Engineer: The target is an ANTAR domain-containing protein from Streptomyces.

Target sequence: MASPAQTGEAERLRQENAQLHRALDSRAVIDQARGMIMALAPCSSGAAWHVLVDVSQHANVKLRDVAHAMVSAGAGQPMPPELQDHLRRAFLRRRSAR

Starting minibinder sequence: MSEEEEKEFEMALKKGIKNSRKKIKEIEKKIKAGEASKDDYLKLESLKGVIEDYEKIFVDFIKELRKEHGEVRIEDALKEL

Folding the sequences together gives this model.
Amino acid sequence: MASPAQTGEAERLRQENAQLHRALDSRAVIDQARGMIMALAPCSSGAAWHVLVDVSQHANVKLRDVAHAMVSAGAGQPMPPELQDHLRRAFLRRRSAR
Amino acid sequence: MSEEEEKEFEMALKKGIKNSRKKIKEIEKKIKAGEASKDDYLKLESLKGVIEDYEKIFVDFIKELRKEHGEVRIEDALKEL
């Protein structure tokens, strides 16, 4: 009774579900990193975006990878020293511009 | 997200893409002159990845803003980048 089309549909649905979960996880990580920046250097949500982009641009690293490193650091995993240095410098640049 | 936050988000992404494109052009000049190092080629690939990441984030952002008006034309949204 099960046709190849029904089997293919079930696999497609599993793949779509996995894609949705990955997209939600990436957005949540970026939002978490933004919230951490806002707490560490009281600033607007837009200013926190500038910090994340600043680190990403100076390190030539994807925005989601910067966010992931920050969230992992909050959970006790050491941030890579290069990213940590770029983050510190980004905070200094934002403070001077303000 | 407020309108002010949306503008800052959009500006940050556009600036980042523009900045990465400028760095790519600098590396491409080195390649054309036969002066590019192995590190230059690695940086080129990293920068392409950053641009693709920012473009995807930007498209997702536009789709969220316009979801009640139907799907945003990706070509039109990318013209602002």

Every structure and binding effect we discuss is computed, not measured.

Is binding to the target enhanced by the binder change Glu5→Lys?

Analyst: No, it is predicted to be diminished. In the starting design, Glu5 on the binder's first helix rests against the target's Ser45. With lysine there, no reliable binding arrangement emerges. Reversing the charge may be the problem, though that is an inference. The starting design remains the parent, meaning the best design so far, from which each candidate is made.

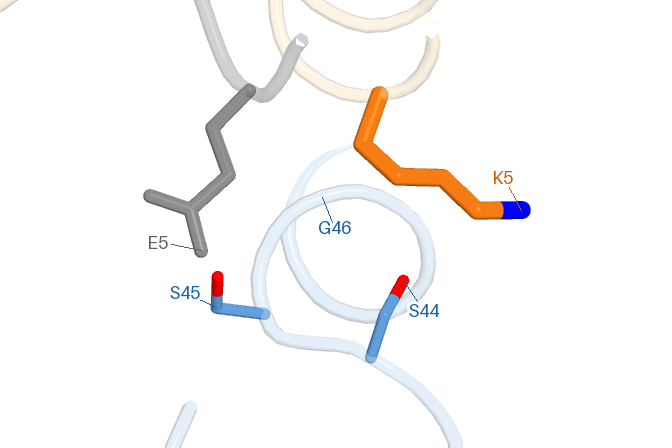
Glu5→Lys beside target Ser44, Ser45 and Gly46, with the old side chain in gray, the new one in orange and target residues in blue. Here and below, any dashes link polar atoms that lie close in one sampled model; the text follows the consensus of the predictions, so the two can differ.

Engineer: Where does Ser20→Tyr land relative to the parent?

Analyst: Below it in predicted binding. Ser20, on the first helix, hydrogen bonds to the target's Gln57, while the tyrosine candidate cannot be placed on the target with confidence. Tyrosine also has a hydroxyl, but carries it at the far end of a bulky ring, probably too far out to replace serine's short link.

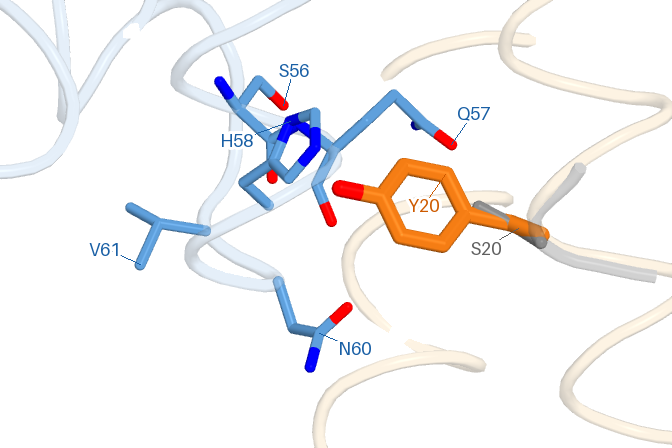
Ser20→Tyr laid onto the parent's pose, near target Ser56, Gln57, His58, Asn60 and Val61.

Engineer: Should Asn19→Glu + Asp53→Thr be considered a downgrade from the parent?

Analyst: Yes, a predicted downgrade. Asn19 on the first helix only grazes the target's Gln57. Asp53 on the second helix does much more: it lies against the target's Lys62, hydrogen bonds to the backbone of Leu63 and forms a salt bridge with Arg64. The candidate has no dependable bound structure. Threonine cannot supply that salt bridge, but this pair alone doesn't tell us which change is responsible.

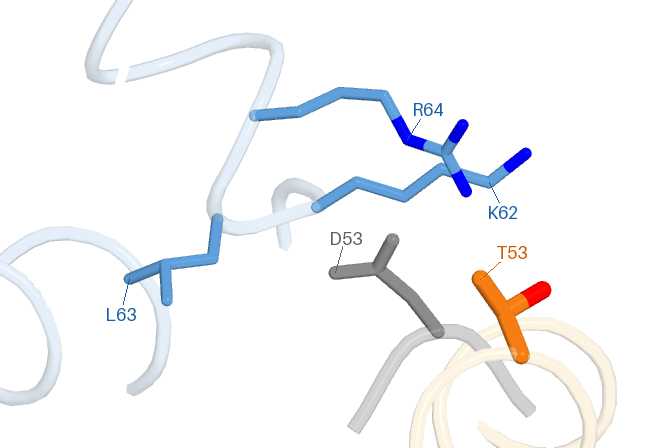
Asp53→Thr laid onto the parent's pose, with target Lys62, Leu63 and Arg64.

Engineer: I'm worried Asn19→Glu on its own might wreck binding. Should I be?

Analyst: Yes, binding is predicted to worsen, and the binder's placement again becomes uncertain. This change is enough to do harm by itself, so the previous result cannot be pinned on Asp53→Thr. Asparagine's faint contact with the target's Gln57 doesn't explain the loss.

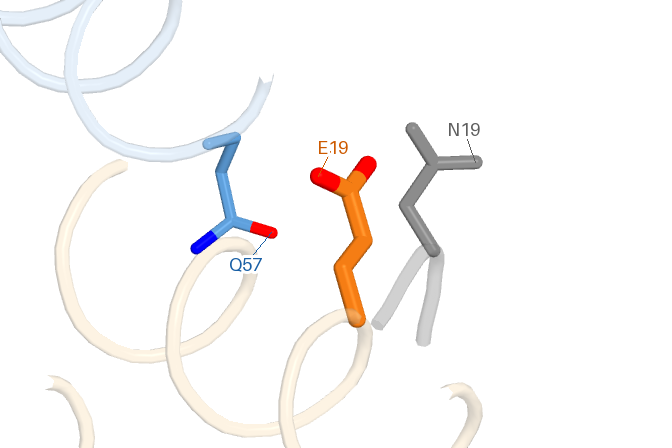
Asn19→Glu next to target Gln57.

Engineer: Does Tyr54→Phe lose or gain affinity relative to the parent?

Analyst: It is expected to lose affinity. Tyr54, on the second helix, nestles against the target's Val53 and Ser56 and hydrogen bonds to Ser56 and Gln57. Phenylalanine keeps the ring and drops only the hydroxyl, yet gives no convincing complex. That suggests this site needs the polar tip as well as the aromatic surface.

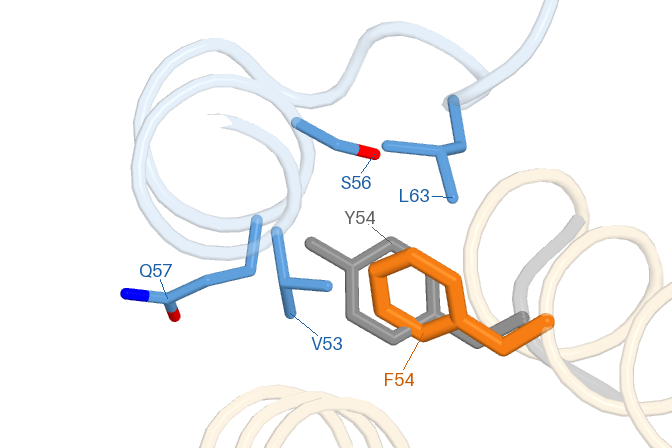
Tyr54→Phe among target Val53, Ser56, Gln57 and Leu63.

Engineer: Characterise the binding outcome of Asn19→Ser.

Analyst: Impaired binding, as modelled. The light touch on the target's Gln57 gives way to an uncertain arrangement overall. Serine is small and neutral, so glutamate's charge or length cannot explain both results here. Asparagine may help shape this stretch of helix, but the contacts leave the question open.

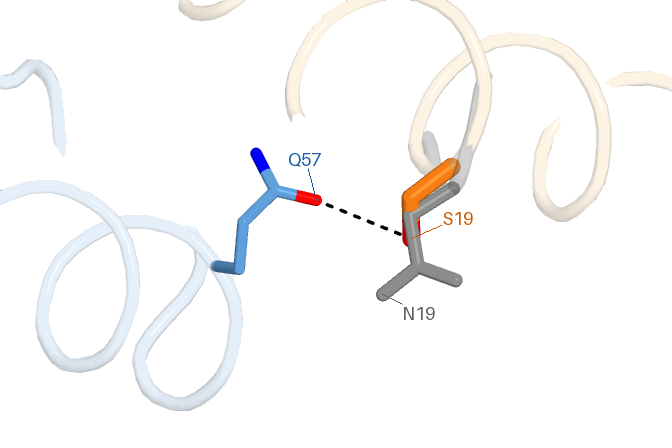
Asn19→Ser next to target Gln57.

Engineer: Is binding enhanced by Lys23→Glu?

Analyst: No, computed binding is diminished. Lys23 reaches from the first helix to hydrogen bond with the target's Asn60 and the backbone of Gln57, whereas the glutamate candidate has no trustworthy fit. Lysine can donate a hydrogen bond to a backbone carbonyl and charged glutamate cannot, which plausibly accounts for the loss.

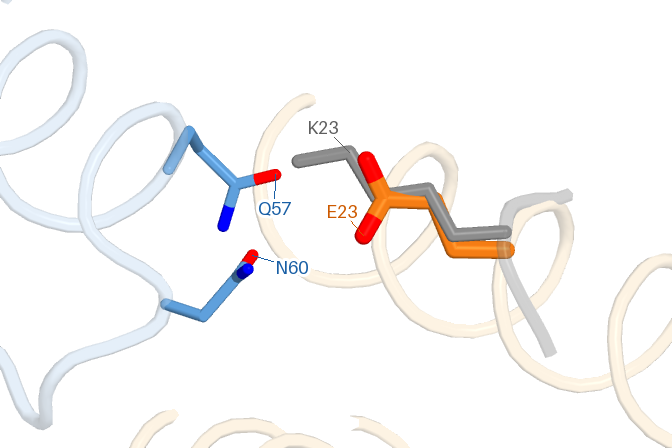
Lys23→Glu laid onto the parent's pose, with target Gln57 and Asn60.

Engineer: Where does Phe9→Tyr land against the parent?

Analyst: Below it, by prediction. Phe9 on the first helix leans on the target's Trp49. Adding a hydroxyl leaves the bound arrangement in doubt. Perhaps the rigid ring holds that hydroxyl somewhere it fits poorly, but there are no reliable new contacts to confirm this.

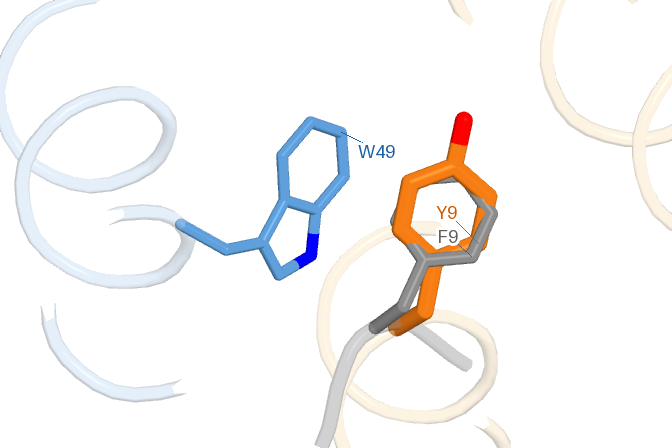
Phe9→Tyr beside target Trp49.

Engineer: Would Glu5→Arg + Asp53→Phe count as a downgrade?

Analyst: Yes, a downgrade in expected binding. The changes replace the glutamate beside the target's Ser45 and the aspartate that engages its Lys62, Leu63 and Arg64, and no clear binding mode remains. Arginine repeats the charge reversal seen with lysine at binder position 5, while phenylalanine puts a bulky nonpolar ring where a salt bridge was. Either or both could be costly.

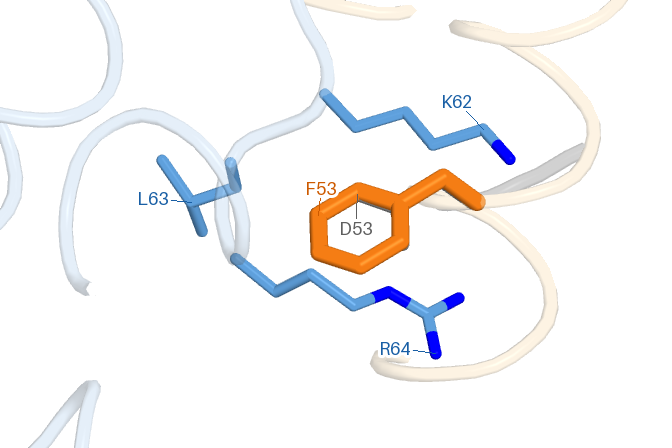
Asp53→Phe laid onto the parent's pose, with target Lys62, Leu63 and Arg64.

Engineer: Should I worry that Gly16→Val might hurt binding?

Analyst: Yes, it is predicted to weaken it. Gly16, on the first helix, hydrogen bonds through its own backbone to the target's Gln57. With valine, the binder finds no credible seat. Having no side chain probably lets glycine approach closely, and a branched side chain would get in the way.

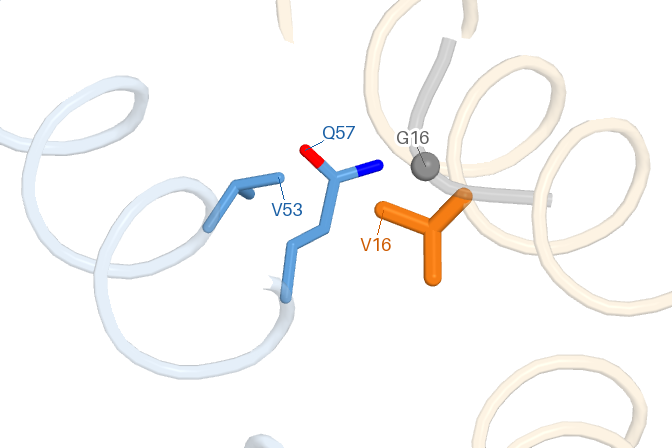
Gly16→Val near target Val53 and Gln57.

Engineer: Does Glu5→Asp + Lys56→Leu lose or gain affinity?

Analyst: It gains predicted affinity by a large margin and becomes the parent. Glu5 rests on the target's Ser45 alone, whereas the shorter Asp5 also meets Gly46 and hydrogen bonds to its backbone. Aspartate is well suited to accepting such bonds near the start of a helix, which is where Gly46 sits.

On the binder's second helix, Lys56 holds a positive charge close to the target's Arg64. Leucine makes no lasting target contact but presumably relieves that repulsion. Nearby, binder Ile57 now meets target Ile30, and binder Asp60 forms a salt bridge with target Arg27. Since the changes come together, neither can take the credit alone.

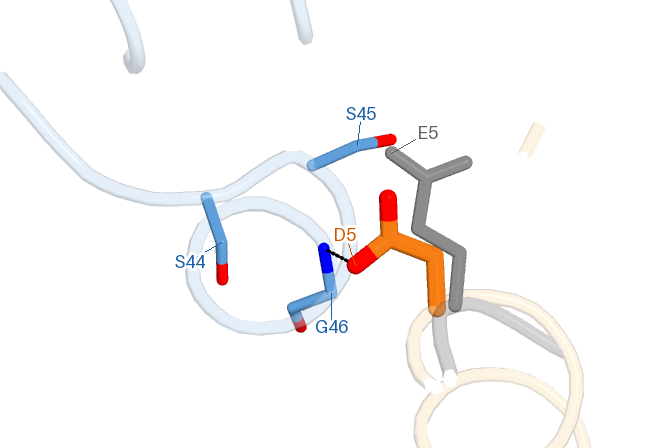
Glu5→Asp beside target Ser44, Ser45 and Gly46.

Engineer: Characterise the binding outcome of Ile51→Leu.

Analyst: Improved binding is predicted, so this change is carried forward too. Neither residue at this second-helix position keeps in contact with the target, and the differences appear elsewhere. Binder Asp5 trades its packing against target Ser45 and its bond to the Gly46 backbone for hydrogen bonds to Ser45 and Trp49. Binder Glu8 gains a hydrogen bond to target His50, while binder Lys23 loses its bond to target Asn60. Leucine favors helices more than isoleucine does and may adjust how the binder's helices sit, so the benefit is probably indirect.

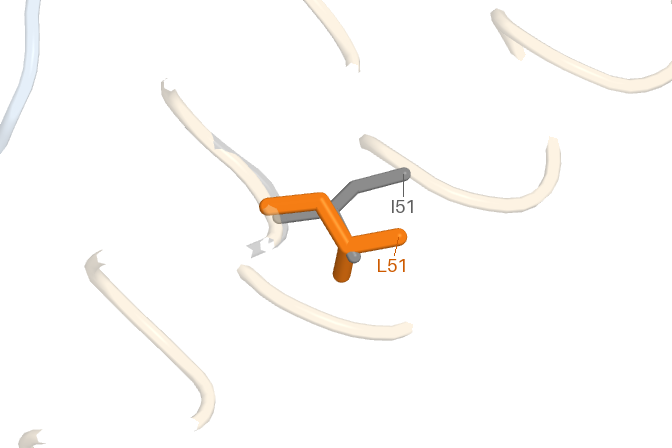
Ile51→Leu, with no target residue close enough to be drawn.

Engineer: Is binding enhanced by Phe61→Tyr?

Analyst: No, it is diminished in the prediction, and the parent stays. Phe61 on the second helix just brushes the target's Arg27, and tyrosine holds no consistent contact. Binder Asp5 returns to bonding with the backbone of target Gly46 instead of Ser45 and Trp49, and binder Tyr54 shifts its packing from target Val53 to Ser56. The hydroxyl may nudge the whole interface, though these exchanges don't clearly explain the loss.

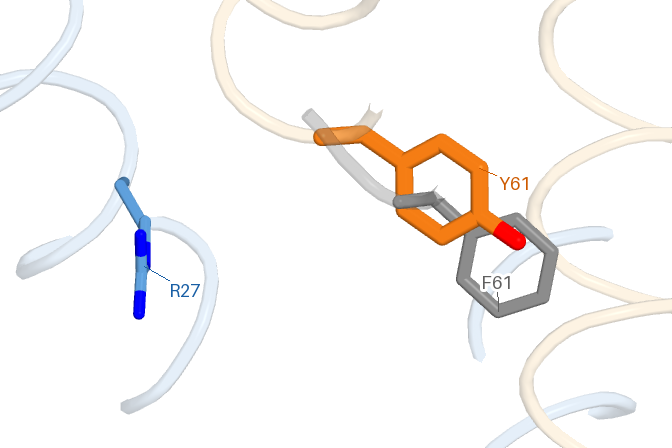
Phe61→Tyr near target Arg27.

Engineer: Where does Ala12→Tyr + Lys23→Arg land relative to the parent?

Analyst: Far below it in modelled binding. Ala12 on the first helix tucks against the target's Trp49, His50 and Val53, and binder Lys23 hydrogen bonds to target Gln57, including its backbone. The candidate yields no reliable complex. Tyrosine is probably too large for alanine's niche, but arginine could also disturb the bonds to Gln57, and no candidate separates the two.

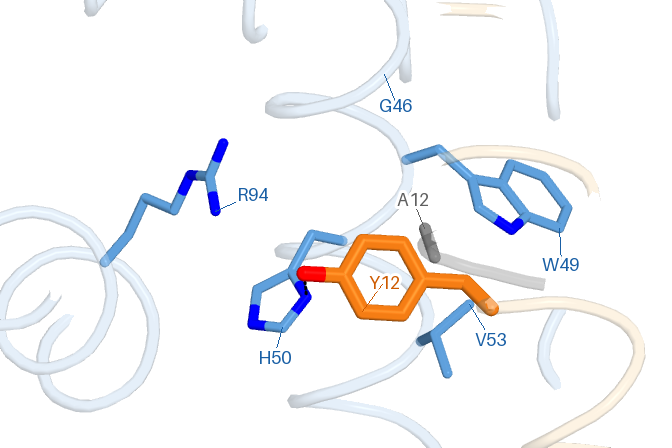
Ala12→Tyr with target Gly46, Trp49, His50, Val53 and Arg94.

Engineer: Should Phe9→Arg be considered a downgrade?

Analyst: No, a predicted upgrade, and it becomes the parent. Like phenylalanine, arginine lies against the target's Trp49. Binder Glu8 now packs against target His50 and bonds to it through its own backbone. Binder Asp5 settles against target Gly46 while giving up its bonds to Ser45 and Trp49, and binder Ser46 loses a hydrogen bond to target Asn60.

Arginine's flat, positive end can interact favorably with a tryptophan ring, a cation–π interaction that may be at work here. Its flexibility could also explain why its polar end is accommodated when the hydroxyl of tyrosine, in an earlier parent, is not.

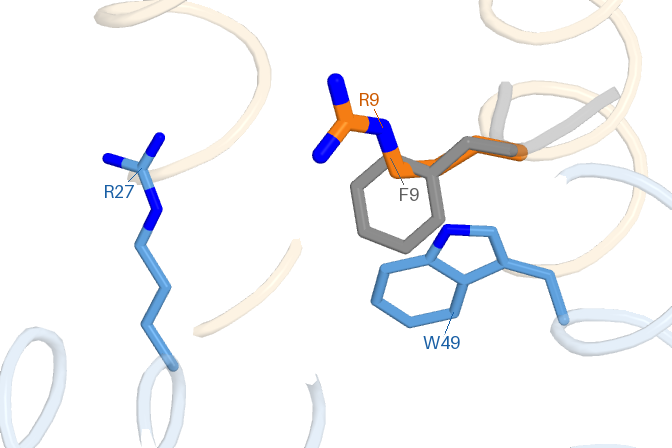
Phe9→Arg with target Arg27 and Trp49.

Engineer: I'm worried Leu13→Glu might wreck binding. Should I be?

Analyst: Yes, binding is predicted to worsen greatly, so leucine stays. Leu13 on the first helix presses against the target's Trp49, and with glutamate the binder has no well-defined position. The likely cost is replacing a hydrophobic contact with a negative charge that prefers water to the face of an aromatic ring.

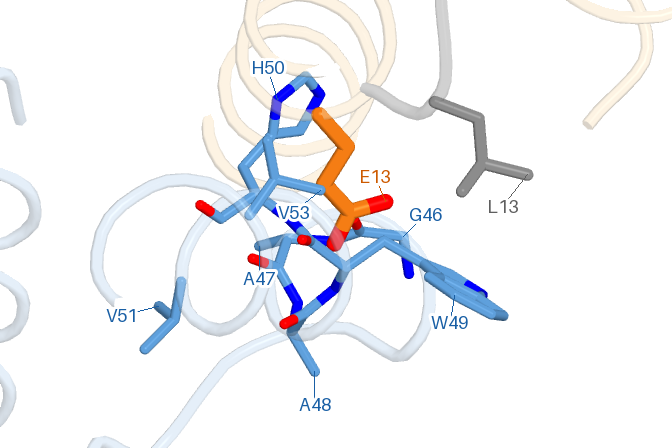
Leu13→Glu laid onto the parent's pose, with target residues including Trp49, His50 and Val53.

Engineer: Which design is best overall?

Analyst: The one carrying Glu5→Asp + Phe9→Arg + Ile51→Leu + Lys56→Leu. Its predicted binding is far better than the starting design's, and its interface is modelled with confidence.

Its sequence: MSEEDEKEREMALKKGIKNSRKKIKEIEKKIKAGEASKDDYLKLESLKGVLEDYELIFVDFIKELRKEHGEVRIEDALKEL

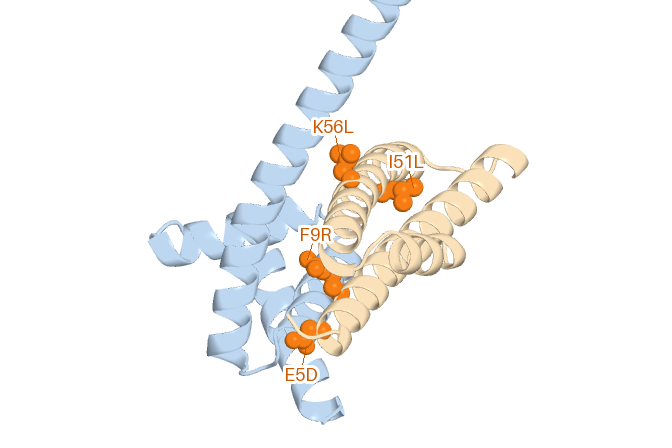
The whole final complex, with the target in pale blue, the binder in pale orange and the side chains that differ from the start as orange spheres.

Engineer: What does this target want from a binder?

Analyst: The predictions favor a first helix that fits closely around the target's Gly46, Trp49, His50 and Val53. On the binder, that means a short acidic residue at position 5, Glu8 to bond with the histidine, a small Ala12, and Arg9 and hydrophobic Leu13 against the tryptophan. The evidence for positions 5 and 12 rests partly on paired changes.

They also favor a hydrogen-bond network around the target's Gln57, supplied by the binder's Gly16 backbone, a small polar Ser20, a donor at Lys23 and Tyr54 with its hydroxyl. Binder Asn19 is worth keeping despite its slight contact.

Along the second helix, binder Leu47, Val50 and Ile57 provide nonpolar packing against the target's Asn60 to Leu63 stretch, with Ile57 also reaching target Ile30 and Trp49. Acidic side chains suit the target's basic patch: binder Asp53 bonds to the backbone of target Leu63 and Arg64, and binder Glu64 pairs with target Arg27. Away from direct contact, leucine is favored at binder position 51.

The predictions argue against bulk at binder positions 16, 20 and probably 12, glutamate at 13, 19 or 23, tyrosine at 9 or 61, and positive charge at 5 and possibly 56.